# Mutating a minibinder against a Corallococcus carbonic anhydrase

The binder covers a surface of Corallococcus carbonic anhydrase where a helix near the N-terminus lies beside a strand and loop near the C-terminus. This surface mixes aromatic and aliphatic side chains with prolines and charged groups. All structures and outcomes here are computed, and none of these binders has been made or measured.

Target sequence: MIPLLRTVAALALLGTALPALAEDAHPAHPAVKPEAPPVTFHRLEQGNLRFTKGVARHPAQTIAVRNALASEQHPHAIVVACSDSRVPPELVFDQGLGELFVVREAGNELEPLALASIEYGVAHLGVRLIVIMGHESCGAVKTGLAIPDGQSAGSPYLDALVSSVKSNLTDAGLTDADRHDPKVVKAAHANVDAVTRQLTQRSELLKAKVDAGELAVVSAIYALDTGHVEFWHTEGLAPAKAPVTTTTRH

Starting binder, 68 residues: GRLRIVVPASPKPVAIRILRKYPPGLSPDASLEEVYQALRDLDEDDFAAVYKEQEAAGNNNIGFEEED

Predicted structure:
């Protein structure tokens, strides 16, 4: 009965396609085409620039926008961020109702339902850009550095949070100075890098979208004092290419 | 490095032509770095329009790079 095991492996690959077909069948409503990742990235950069300068436009907050969104949503980005009360993605990026799909957990960590929310935004809402955003002075990062290995954080779920952060930092090459930095800048960066890698390591769906050029992922960190978001890593965005000369058919 | 929007150096006249449609415009003598900065400084709706025009023309060279 060895041939049956090979068939099961093939069926697992086919199973990843079925949910998308079942949920996108709405013939009465044409699909909204998402903007390309470079356009979305530029919108987030410009929104953050307005936030840092104190000249936010507060877009998409009208009653009319709220009413229009009651029947459907079309966010252009997923932002994975910390639950820290000082890091609200819509404010930081000057985005309004319906513009961002936000996933927030202490330390911007991933667990199965956070990952499911990200997959939902990509597979069912057509989002093409994910921002993994950590922040300076992250309480979860500080706690992960401060609690000794093997010591409880006070509950099973706090232990799980601390364990996740510690795992992300284990091979980050942090110096003693980095660990004692009151802003934990290097540790927060390393935690973001680990979370960014985990998206495609843990999700075959997200990996397939990145490999197909349909999804981009960027790493970011938010500075609490300046309001500035720095982006430093990307996956799934092609580098700039030389222009392709259009061949004229005579 | 920091992530930024760029256009490849060889199509500098193309980038200048694109950006001339938008205030304050771009000098014909602009350096490549000035072209990159003007592209990054576009209003977000203007950037979206520029990007869409280049996709429709089959010649979109707007991309990203990481600064060292």

Each variant is built from and compared with the reference, meaning the best design so far. Mutations are always in the binder.

## The binder's third helix and its loops

Q: What does N59I do to a loop asparagine that has no lasting contact with the target?

A: Predicted binding is essentially unchanged, and the starting design remains the reference. The isoleucine finds no partner either, which may explain the indifference. The binder moves, and its R40 loses a backbone hydrogen bond to target H42.

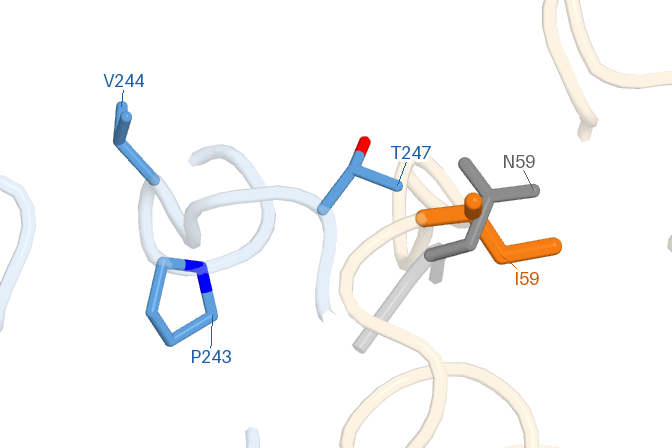
N59I near target P243, V244 and T247, with the old side chain gray, the new one orange and target residues blue. In every panel, a dashed line is a polar contact in that particular model; the text goes by what most predictions agree on, which may be fewer bonds.

Q: Binder F47, in the third helix, rests against target P38, V39 and H42. What follows from F47S?

A: The variant is predicted to bind far more weakly and is dropped. It cannot be placed reliably on the target. A small, polar serine probably cannot cover the largely nonpolar patch beneath the phenyl ring.

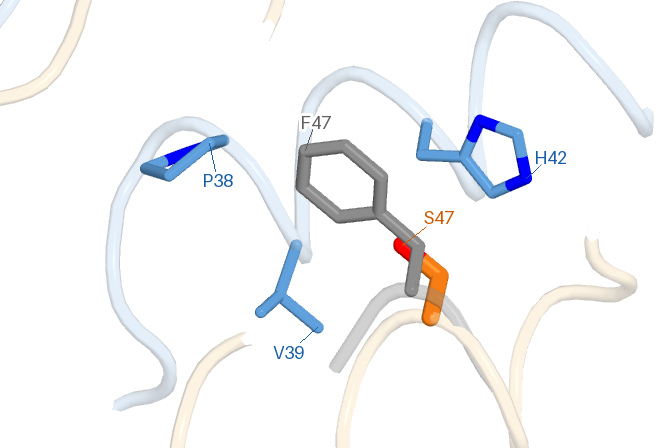
F47S with target P38, V39 and H42.

Q: What about V7L in a loop together with Q54N in the third helix, where neither original residue consistently touches the target?

A: The pair is expected to help and becomes the reference. Neither new side chain engages the target, but the binder settles differently. Its V6 meets target P239, its R40 forms a salt bridge with target E45, and its F64 makes a backbone hydrogen bond with target L237. Binder L3 and I5 lose contact with target V218 and F41, respectively. The benefit seems indirect and cannot be assigned to either mutation.

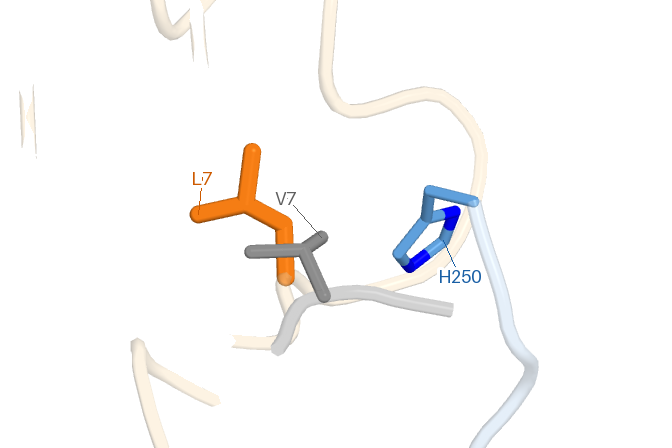
V7L with target H250.

Q: Binder E44, in the third helix, lies against target R43 and forms salt bridges with R43 and R50. Binder E65, in the second strand, touches target A238. How do E44D and E65T fare together?

A: Predicted binding is greatly reduced, so the reference stands. D44 still touches target R43 and hydrogen-bonds to H42, but the salt bridges are gone, as is the one from binder R40. T65 keeps no regular contact. Aspartate has glutamate's charge but may be too short to pair with the arginines, although E65T could share the blame.

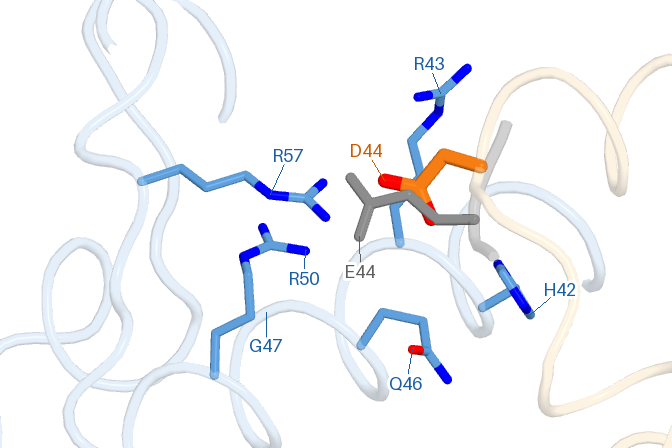
E44D with target H42, R43, Q46, G47, R50 and R57.

Q: What happens with D68Y at the binder's last residue, which has no stable target partner?

A: The prediction is about level, and the mutation is not kept. The tyrosine also stays unengaged, so its ring presumably adds little, though binder P8 now touches target P239.

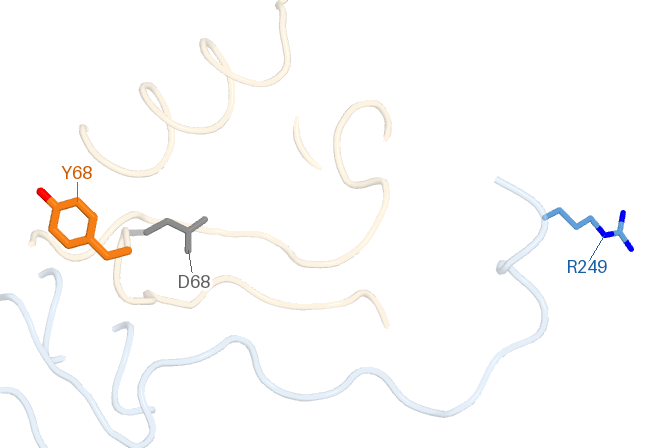
D68Y with target R249.

## The binder's first two helices

Q: Binder R40, in the second helix, has a salt bridge with target E45 and backbone hydrogen bonds to H42 and Q46. What does R40D do?

A: It is predicted to weaken binding sharply and is set aside. D40 keeps the bond to target Q46 but puts a negative charge close to E45. The binder shifts, and its E44 loses the salt bridge to target R43. In this pose, swapping attraction for repulsion is the likely cost.

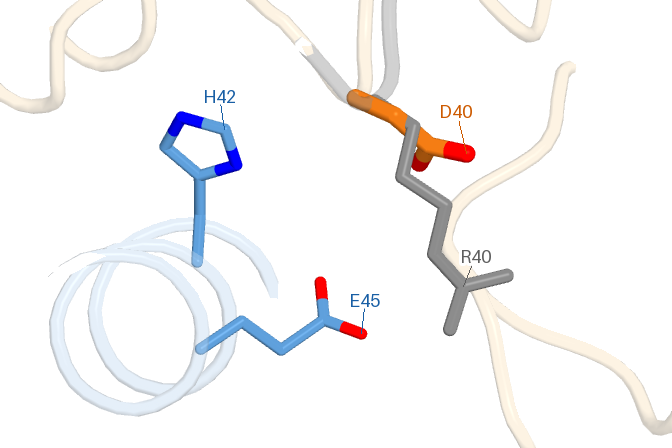
R40D with target H42 and E45.

Q: Neither R4 in the binder's first strand nor Y36 in its second helix holds a steady contact. What comes of R4Q with Y36F?

A: The variant comes out behind in the prediction, and neither mutation is kept. Q4 only grazes target F41, and F36 has no partner. The binder moves, gaining some nonpolar contacts while its L3, V6 and R40 lose their links to target T234, P239 and E45, respectively. Those losses may explain the result, but the mutations cannot be judged separately.

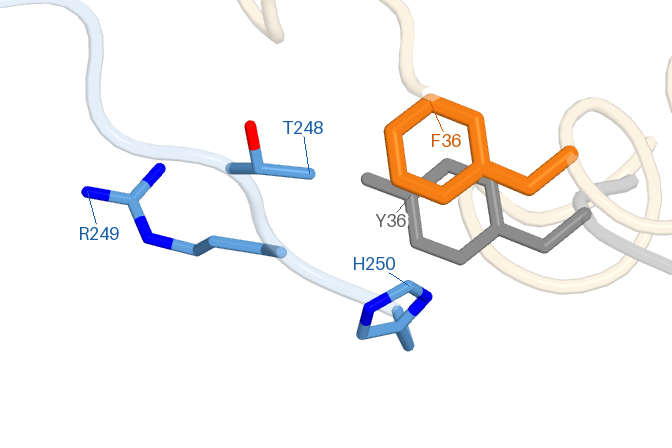
Y36F with target T248, R249 and H250.

Q: How does P11E fare, replacing a first-helix proline that makes no sustained target contact?

A: This variant is predicted to bind more tightly and becomes the reference, retaining V7L and Q54N. E11 has no regular partner either. Binder L3 gains contact with target H233, while binder D43 loses its salt bridge to target R57. These contacts do not clearly explain the gain; glutamate may simply suit this helix better than proline.

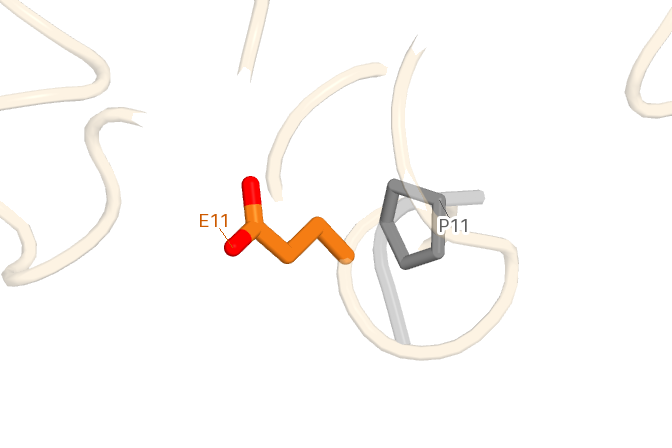
P11E, with the old binder overlaid on the new pose and no target residue near enough to draw.

## The binder's N-terminus and central region

Q: Binder R2 forms a salt bridge with target E230. Beside it, first-strand L3 nestles against target F41, F231, W232, H233 and T234, bonding backbone to backbone with F231. What is the effect of R2H with L3S?

A: The pair is expected to hurt badly and is discarded. H2 loses the salt bridge. S3 touches target F41 and hydrogen-bonds to E45 but leaves the target strand, and binder E66 lets go of target H233. Lost charge pairing and lost nonpolar burial could both contribute.

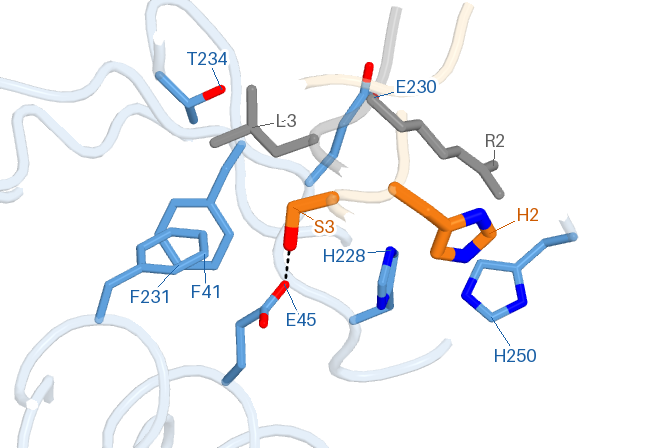
L3S and R2H with target F41, E45, H228, E230, F231, T234 and H250.

Q: What does S27D do at a loop serine with no persistent target contact?

A: Predicted binding stays about the same, and the reference is retained. The aspartate also lacks a partner, so its charge probably faces solvent.

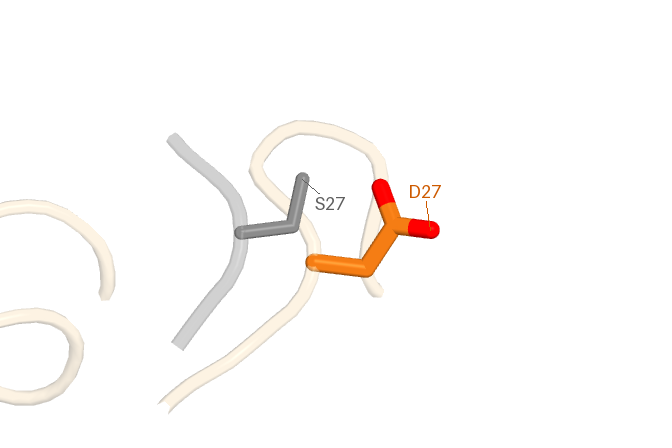
S27D, with no target residue within drawing range.

Q: Binder F47 now lies against target V39 and H42. What happens with F47R?

A: The variant falls far behind in the prediction and is not kept. No dependable bound arrangement emerges. Arginine is large, but its charge probably suits this patch poorly, especially near target R43. Like F47S, it suggests a need for a nonpolar side chain.

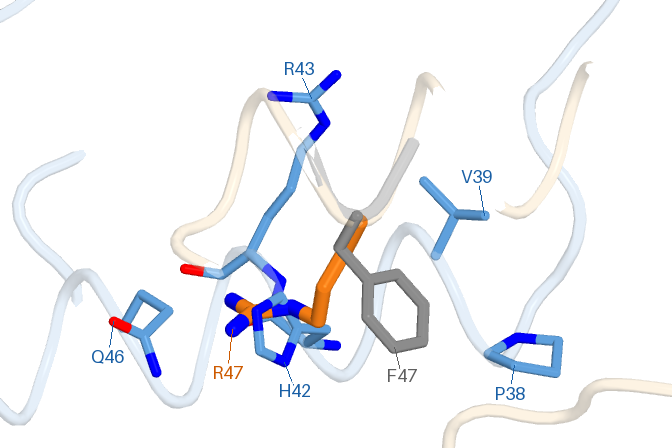
F47R, overlaid on the earlier design's pose, with target P38, V39, H42, R43 and Q46.

Q: In the current reference, binder R40 lightly brushes target H42 and Q46. What does R40D do here?

A: Predicted binding is about unchanged, and R40 stays. D40 just grazes target H42. This reference has no salt bridge from position 40 to lose, which may be why the mutation is tolerated here after costing so much before.

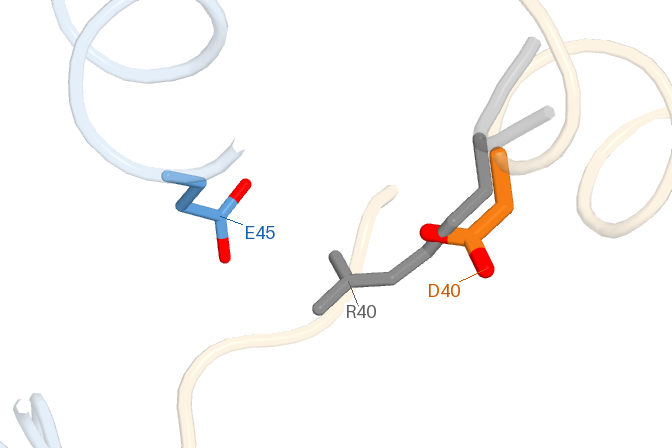
R40D with target E45.

Q: Binder L42, in a loop, makes a backbone hydrogen bond to target H42, while binder F47 covers target V39 and H42. How does L42Y with F47W fare?

A: Much weaker binding is predicted, and both are dropped. The binder's placement is too uncertain to read contacts from. Tryptophan may be too bulky for the site, or tyrosine may disturb the loop; this variant cannot distinguish the two.

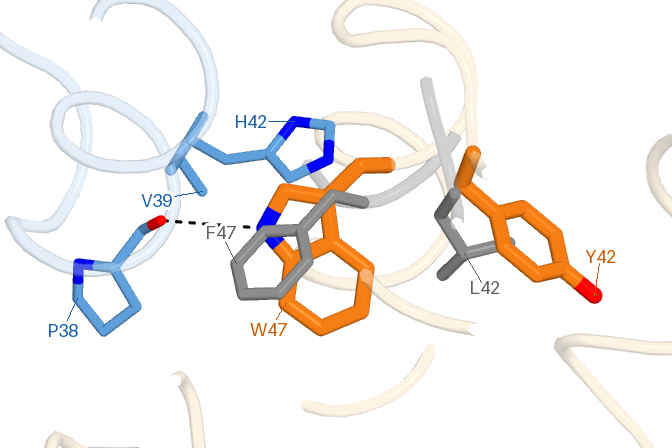
F47W and L42Y with target P38, V39 and H42.

## The binder's strands and their surroundings

Q: Binder L3 sits against target F41 and the stretch from F231 to T234. Binder N61, in a loop, touches target P239 and hydrogen-bonds to the A240 backbone. What follows from L3Q with N61W?

A: They are predicted to weaken binding greatly, leaving the reference in place. Q3 keeps the backbone bond to target F231 and adds hydrogen bonds to W232 and T234, but loses F41. W61 only skims target A240, and binder F64 loses its backbone bonds to target L237 and A238. The new polar bonds apparently cannot make up for lost nonpolar contact and a loosened loop, though neither mutation is tested alone.

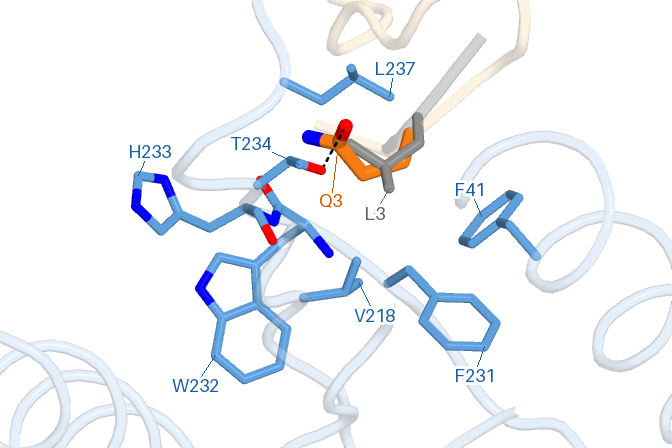
L3Q with target F41, V218, F231, W232, H233, T234 and L237.

Q: Binder V6, in the first strand, leans on target P239. Binder G63, in the second, lightly touches target P38, L237 and P239. What do V6W and G63F do together?

A: Predicted binding is sharply reduced, and neither is carried forward. W6 loses its hold on the target, F63 meets target P243, and binder F64 loses its backbone bond to target L237. One or both large rings may crowd the strands away from their position along the target loop.

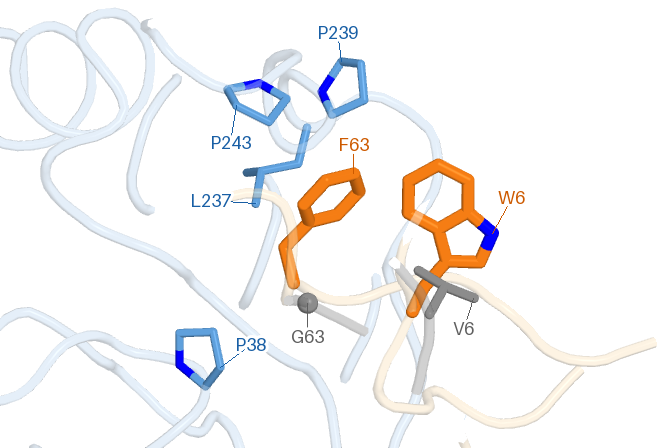
G63F and V6W with target P38, L237, P239 and P243.

Q: What about I16V, at a first-helix isoleucine with no regular target partner?

A: The prediction shows no appreciable change, and the reference stands. Valine also stays off the interface, and the helix seems to tolerate the smaller side chain.

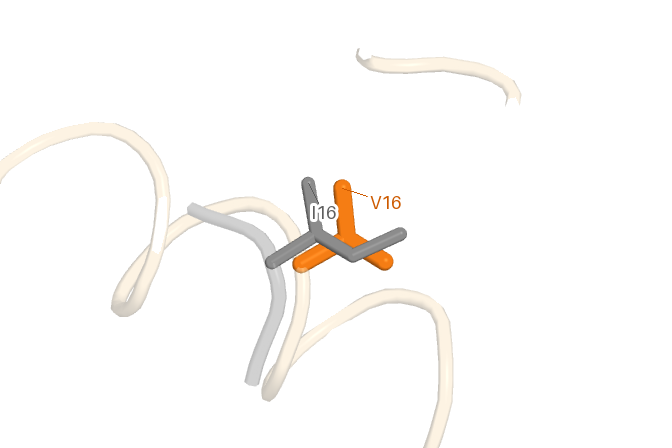
I16V, with no target residue close enough to show.

## The interface as a whole

The best design carries V7L, P11E and Q54N and is predicted to bind far more tightly than the starting binder. None of these residues steadily contacts the target, so they probably act through the binder's shape or placement.

Final binder: GRLRIVLPASEKPVAIRILRKYPPGLSPDASLEEVYQALRDLDEDDFAAVYKENEAAGNNNIGFEEED

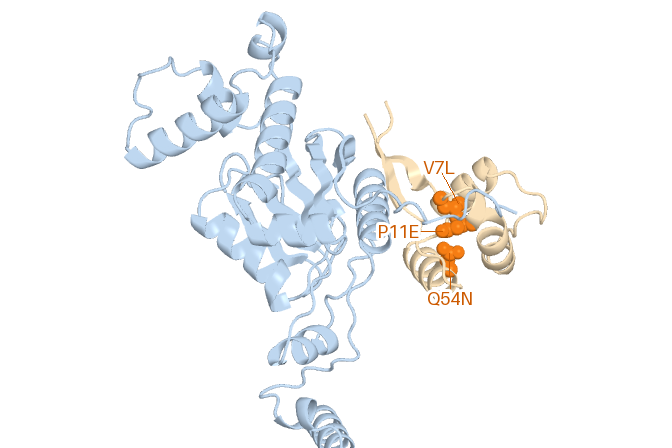
The final complex, with the target pale blue, the binder pale orange and the side chains changed by V7L, P11E and Q54N as orange spheres.

Along the target strand, the predictions favor a nonpolar side chain such as leucine at binder position 3, reaching target F41 while its backbone pairs with F231. Beside it, positive R2 faces target E230, and binder E66 hydrogen-bonds to target H233 and T234.

On the target helix, they favor phenylalanine at binder position 47, over target V39 and H42, and a long acidic side chain at position 44, reaching target R43 and R50. Binder D45 and Y51 add a salt bridge and nonpolar contact, though neither is varied. Along the target loop, they favor compact residues at binder positions 6, 61 and 63, with F64 bonded to the backbone of target L237 and A238.

The predictions argue against serine or arginine at binder position 47, and against an acid at position 40 when that position pairs with target E45. Less certainly, since the evidence comes from paired mutations, they disfavor a polar residue at position 3, a shorter acid at 44, and bulkier rings at 6, 42, 47, 61 or 63.